Q: What is the target?

A: An SgcJ/EcaC family oxidoreductase from Streptomycetaceae, or possibly one domain of it.

Target sequence: MNTETADIKAIEQIVATVERTQRAKDAEGFLALFHPDALWTTGHGKVLIGFDAIAEFTRAVLPNASWDGEVTYEAIHLQFLRPDVAAVKVRQVYHSAEGDTEGAPLYVMTKQDDGTWLLHACQNTEVRAD

The 78-residue minibinder starts as: SKKKRGKMSEKQAKKQLKIFLELLKEEGVSEEEREEFVKLYEEFVKKNRGSYRLQTMIEMFFELFEKFLKKVKEKRKQ

Here is the predicted structure of the unmutated complex.
Amino acid sequence: MNTETADIKAIEQIVATVERTQRAKDAEGFLALFHPDALWTTGHGKVLIGFDAIAEFTRAVLPNASWDGEVTYEAIHLQFLRPDVAAVKVRQVYHSAEGDTEGAPLYVMTKQDDGTWLLHACQNTEVRAD
Amino acid sequence: SKKKRGKMSEKQAKKQLKIFLELLKEEGVSEEEREEFVKLYEEFVKKNRGSYRLQTMIEMFFELFEKFLKKVKEKRKQ
């Protein structure tokens, strides 16, 4: 197995872990995926700069959110911008009896010196019907 | 919005409000102030429920909640 194949698997596992921790409302498991200098913009445009801001927001919101955890995350396209920098387009679907809604976040991930990958930038985007 | 677009149900909105009211009570927010939050929350839901998906709506509710709690705590210092 070459390095690129191993990196693709690691990146896909990060997306799977995002799904699992979001469904479980597991703030610490989700936060463990983030680079210390990460950037996050929410679907409504709230800007969070650095791990401390992301953690404060996540710890307040995720455990106290009322959604039922019926969300799926799928990496639909992965692009290496550099050997140690990946851009990932994610299809995010919230499933409910009232119908599905969709997001199309962009995740930028970076490979650390020890070979692990972390979320470095997360830009949420809503898919609108019209 | 369209029929097929998922949006926050009244049940989900009430479930989230119940959580916020418990959090406000734990912070020592009075019943009168909690009633003010209910009005603010319900107006916000009515204005926005067709415009954003569930998780985005909940994130926006937390901004509303934090702003309200900050205002209440600042009044207490005076």

Q: And the site?

A: It spans the target's loops around H44, W67 and E126, a helix bearing F57, and strands bearing Q92, Y94 and T101. All structures and binding effects here are computed, not measured.

Q: The first trial is L54→A, in the binder's helix 3. Does it make the association less stable?

A: No, predicted stability is about the same. Leucine rests against target W67, while alanine touches Y94 instead, so the larger side chain seems dispensable. The starting design remains the parent sequence, on which each trial builds.

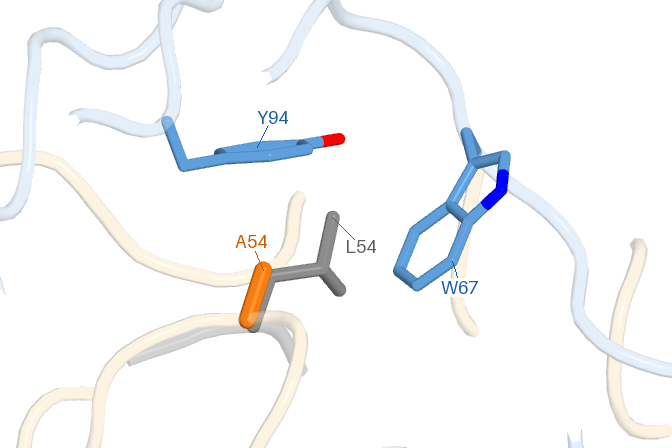
L54→A beside target W67 and Y94, with the old side chain gray, the new one orange and target residues blue. These views use one predicted model apiece and draw its polar contacts as dashes; the text counts only contacts that most of the models share.

Q: Does binding get worse or better with Q16→Y, in helix 1?

A: Far worse, by prediction. Glutamine hydrogen-bonds to target S66 and the backbone of N64 and S66. Tyrosine yields no reliable binding pose, perhaps because its bulky ring cannot reproduce those bonds.

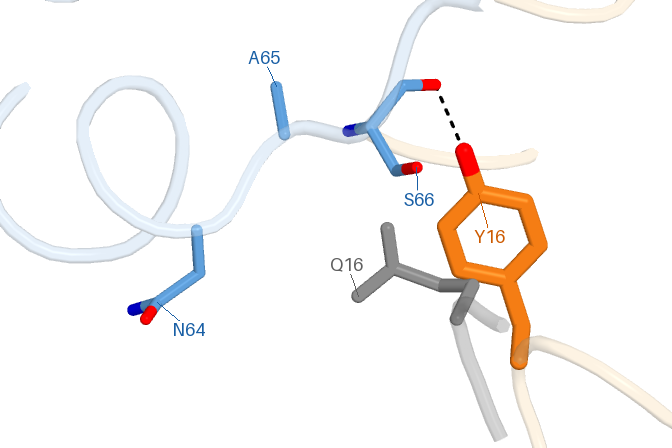
Q16→Y near target N64, A65 and S66.

Q: How would you rate Y52→H, in the loop before helix 3?

A: Beneficial, the predictions suggest. Tyrosine only grazes target E126 and R128. Histidine lies against H44 and E126 and hydrogen-bonds to the latter, so a smaller polar ring seems to suit this acidic spot. The edit joins the parent sequence.

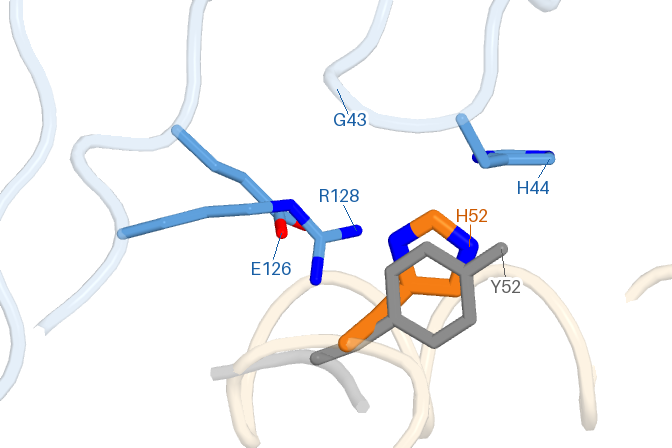
Y52→H with target G43, H44, E126 and R128.

Q: Is the binder worse than the parent sequence after E59→L, in helix 3?

A: No, it is predicted to bind better. Glutamate contacts only target F57, whereas leucine reaches H44, F57 and W67. A hydrophobic side chain probably sits more comfortably among these rings than a charge does. This edit is carried forward.

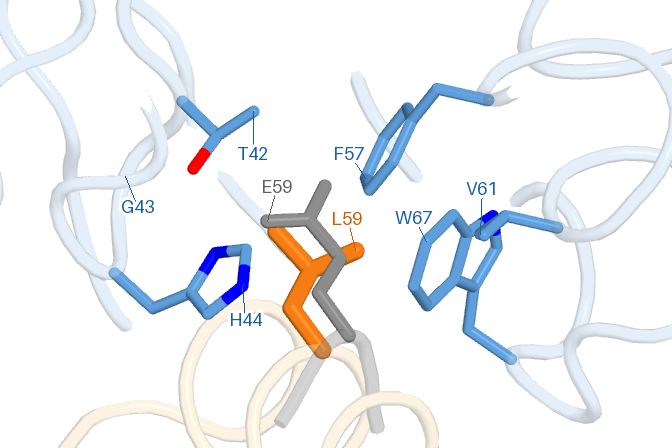
E59→L among target H44, F57, V61 and W67.

Q: Does the loop edit R53→Q compromise binding?

A: Yes, in the model it does. Glutamine still touches target T101 and E126 and gains hydrogen bonds to the backbone of E102 and V127. However, it loses arginine's bond to Q92, and a positive charge that may matter between two target glutamates.

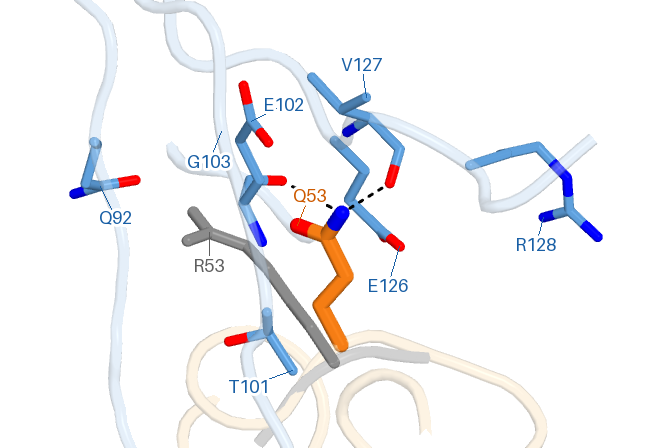
R53→Q with target Q92, T101, E102, E126 and V127.

Q: Does L54→P destabilize the association?

A: No, the association is predicted to become more stable. Leucine by now only brushes target W67, and proline only brushes T101, so contacts don't explain the gain. Proline may steady the start of helix 3, which alanine would do less well. It enters the parent sequence.

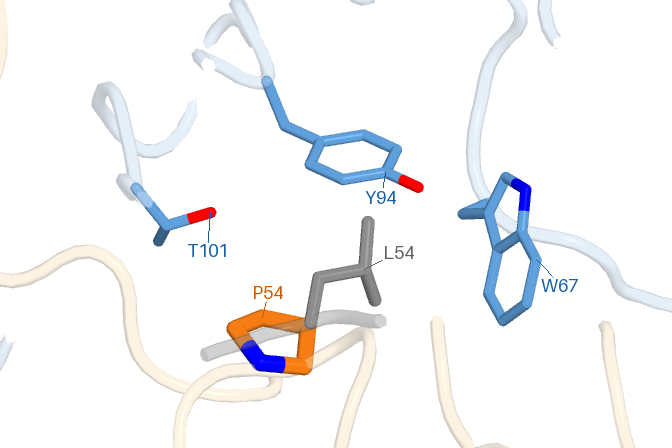
L54→P near target W67, Y94 and T101.

Q: Is binding worse or better with R53→K?

A: Worse, most likely, in the prediction. Lysine keeps the charge, the hydrogen bond to target Q92 and the contacts with T101 and E126, though binder L59 loses touch with W67. The contacts offer little explanation. Since glutamine also falls short, arginine's broad, flat guanidinium group may be what counts.

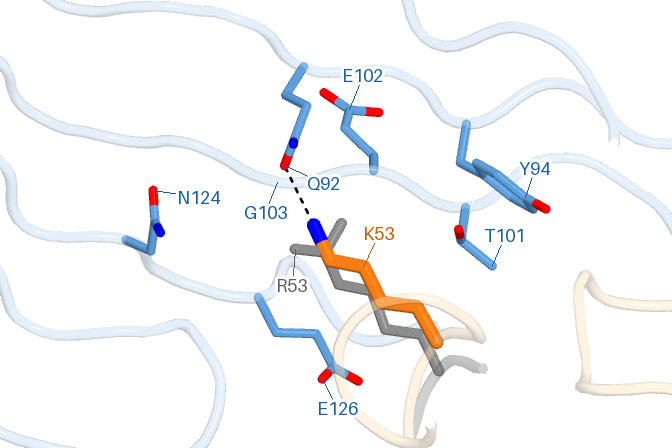
R53→K with target Q92, T101, E102 and E126.

Q: How do you rate G6→P/Q55→L/E63→D?

A: Beneficial, as modelled. In the binder's opening loop, proline settles against target E98, G99 and T101, which glycine only skims. In helix 3, L55 gives up glutamine's hydrogen bond to T101 but adds V71 to its contacts with W67 and Y94, a patch plausibly suited to leucine. D63 packs less than glutamate but retains the hydrogen bond to target H44 and the salt bridge with K46. All three are carried forward, and none can be credited alone.

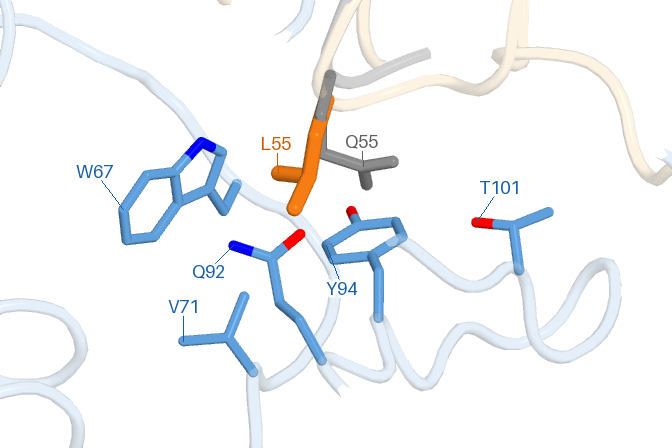
Q55→L with target W67, V71, Q92, Y94 and T101.

Q: Does K11→R, in helix 1, leave a worse binder than the parent sequence?

A: No, it is expected to bind about the same. Lysine has no lasting target contact, while arginine forms a salt bridge with D68. Binder K15 already pairs with that aspartate, which may be why a second partner adds little. The parent sequence keeps lysine.

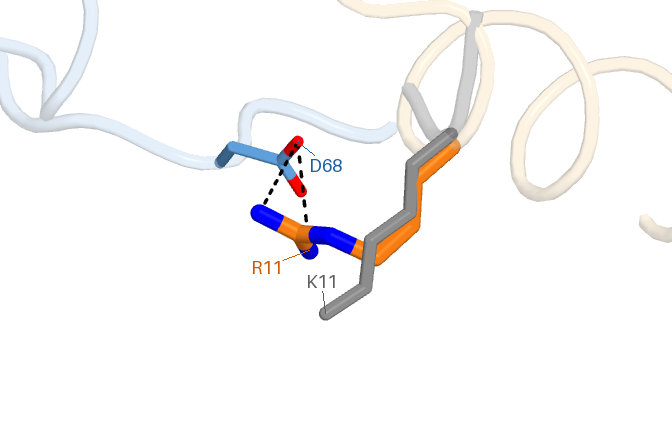
K11→R beside target D68.

Q: Does K2→N, in the opening loop, compromise binding?

A: No, its predicted binding matches that of the parent sequence, which stays unchanged. Although K2 pairs with target D130 in the starting design, neither lysine nor asparagine holds a steady contact here.

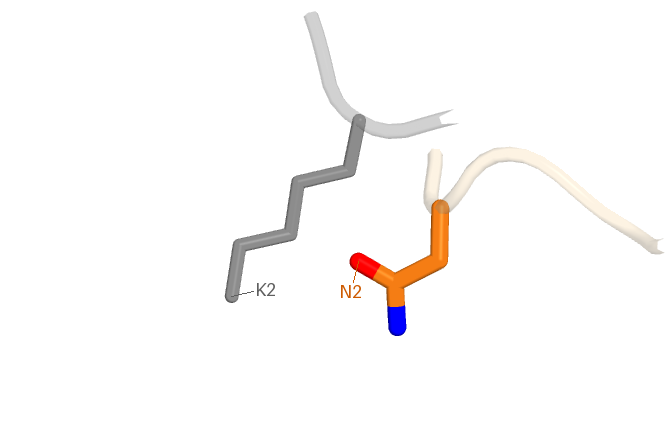
K2→N, with the old binder overlaid on the new pose and no target residue near enough to draw.

Q: Does T56→V, in helix 3, make the complex less stable?

A: No, computed stability is about the same. Valine keeps threonine's contact with target H44 and adds G43, but has no hydroxyl to bond with E126. Binder R53 gains hydrogen bonds to target T101 and E102, possibly offsetting that loss. Threonine stays.

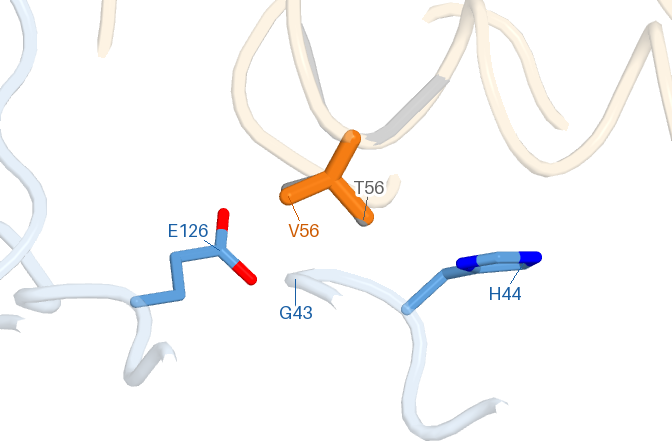
T56→V with target G43, H44 and E126.

Q: Does R5→G/L55→F/L59→M make binding worse or better?

A: Worse, the predictions say. Glycine removes the opening loop's salt bridge with target E126, along with a like-charge approach to R128. F55 retains leucine's three partners and adds a backbone hydrogen bond to W67, while M59 trades target H44 for T42 and F57. The lost bridge could be responsible, but no variant isolates it.

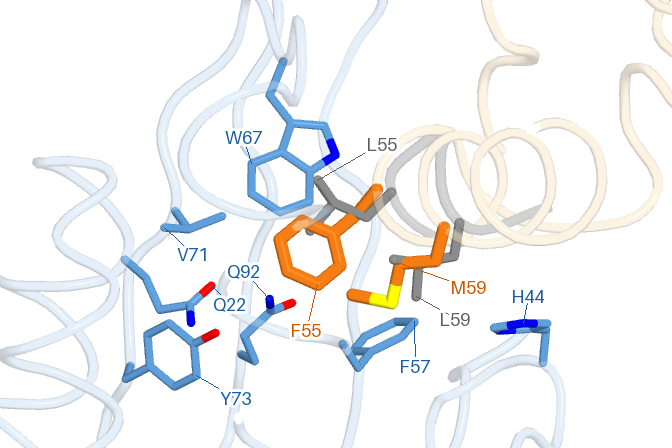
L55→F/L59→M among target H44, F57, W67 and V71.

Q: What is your rating of Q12→R, in helix 1?

A: Harmful, going by the model. Arginine preserves the hydrogen bond to target S66's backbone and trades contact with D68 for a bond to Y94 and a salt bridge with E98. Meanwhile, binder R53 loses contact with target E102, and binder P54 with Y94. The new bonds may come at the expense of fit nearby.

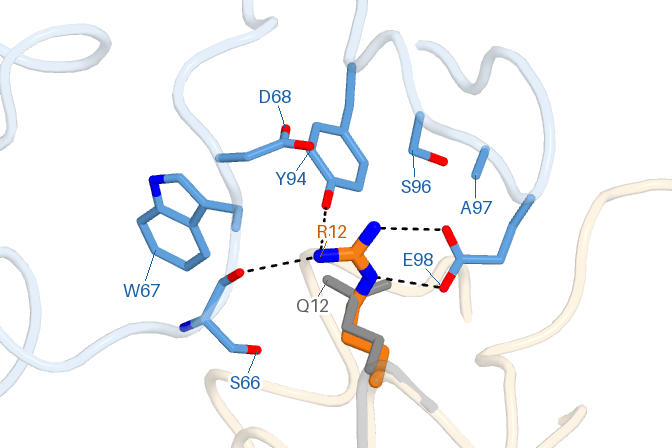
Q12→R with target S66, D68, Y94 and E98.

Q: Is the binder worse than the parent sequence after L59→H?

A: Yes, it is predicted to bind worse. Leucine now touches target H44, whereas histidine lies against F57, and binder H52 loses its hydrogen bond to E126. Taken with the glutamate result, this suggests that position 59 disfavors polar side chains.

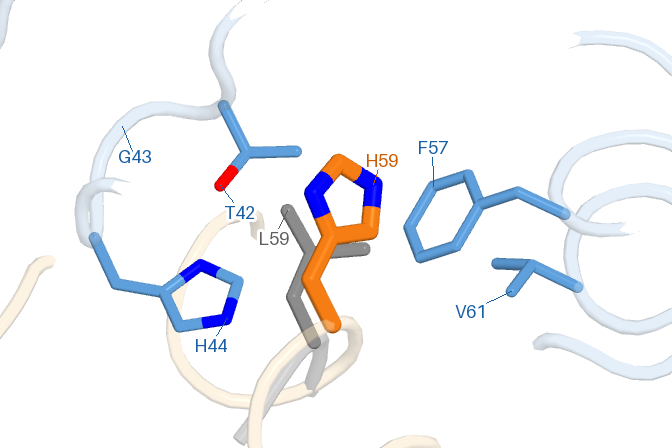
L59→H near target T42, H44, F57 and V61.

Q: Does P6→R/I19→K/R53→K compromise binding?

A: Yes, a loss is predicted. R6 lacks proline's contact with target E98, and K19, in helix 1, keeps N64 but not S66. K53 exchanges the Q92 hydrogen bond for bonds to the target backbone, and binder H52 lets go of E126. R53→K is unfavorable alone, so it probably contributes, but the other edits' shares are unknown.

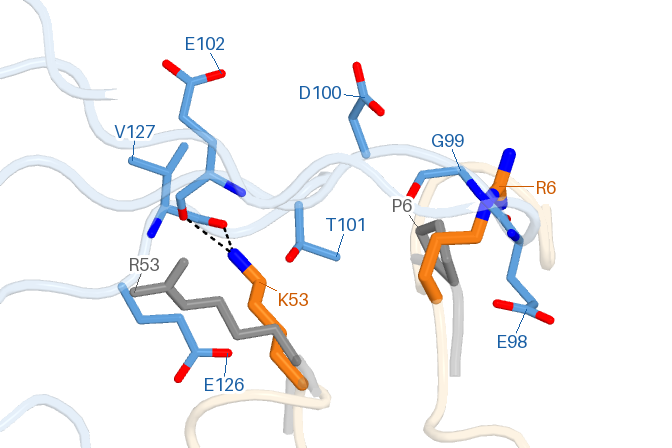
P6→R/R53→K with target E98, G99, T101, E102 and E126.

Q: Does K15→H/L55→S/M60→S make the association less stable?

A: Yes, far less stable in the prediction. H15 touches target N64 in place of lysine's S66 contact and D68 salt bridge. S55 abandons W67, V71 and Y94, and S60, in helix 3, loses methionine's contact with H44. Stripping away hydrophobic packing and a charge pair together is a plausible cause, though the effects cannot be separated.

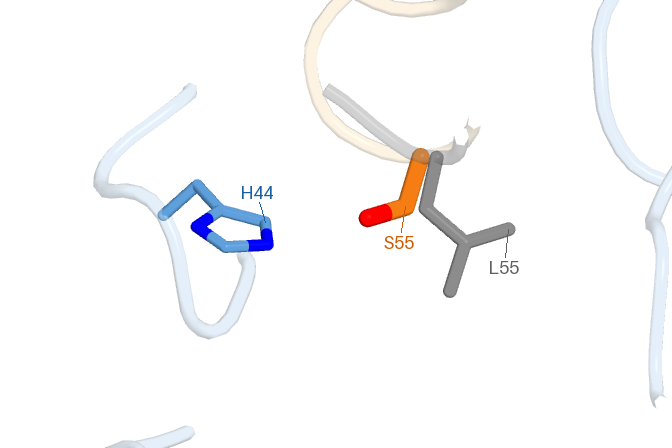
L55→S near target H44, with the old binder overlaid on the new pose.

Q: Which design is best overall?

A: The one carrying G6→P/Y52→H/L54→P/Q55→L/E59→L/E63→D. It is predicted to bind far better than the starting design, with a confidently modelled interface.

Final sequence: SKKKRPKMSEKQAKKQLKIFLELLKEEGVSEEEREEFVKLYEEFVKKNRGSHRPLTMILMFFDLFEKFLKKVKEKRKQ

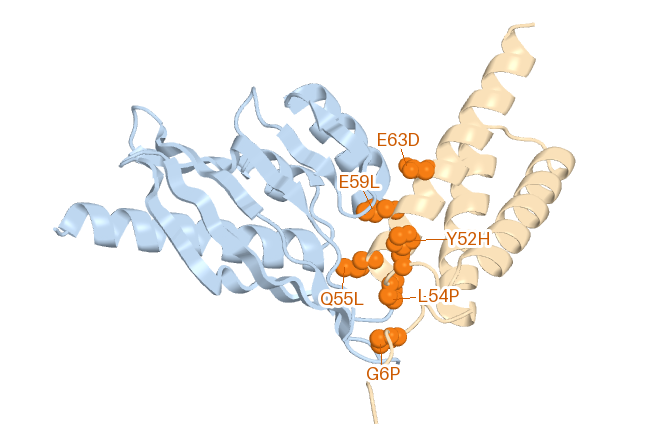
The final complex, with the target pale blue, the binder pale orange and the changed side chains as orange spheres.

Q: What does this target want from a binder?

A: Around target E126 and Q92, the predictions favor histidine at binder position 52 and arginine at 53. In helix 3, they favor proline at 54 and leucine at 59, near target H44, while 56 accepts threonine or valine. Helix 1 is best left with glutamines at 12 and 16, bonding to the target backbone at S66.

Support comes only from combined edits for binder L55 on target W67, V71 and Y94, and for binder R5, P6, K15, I19, M60 and D63.

The predictions argue against tyrosine at 16, arginine at 12, lysine or glutamine at 53, and glutamate or histidine at 59. They also give no reason to add salt bridges for their own sake, since neither new bridge from position 11 or 12 improves modelled binding.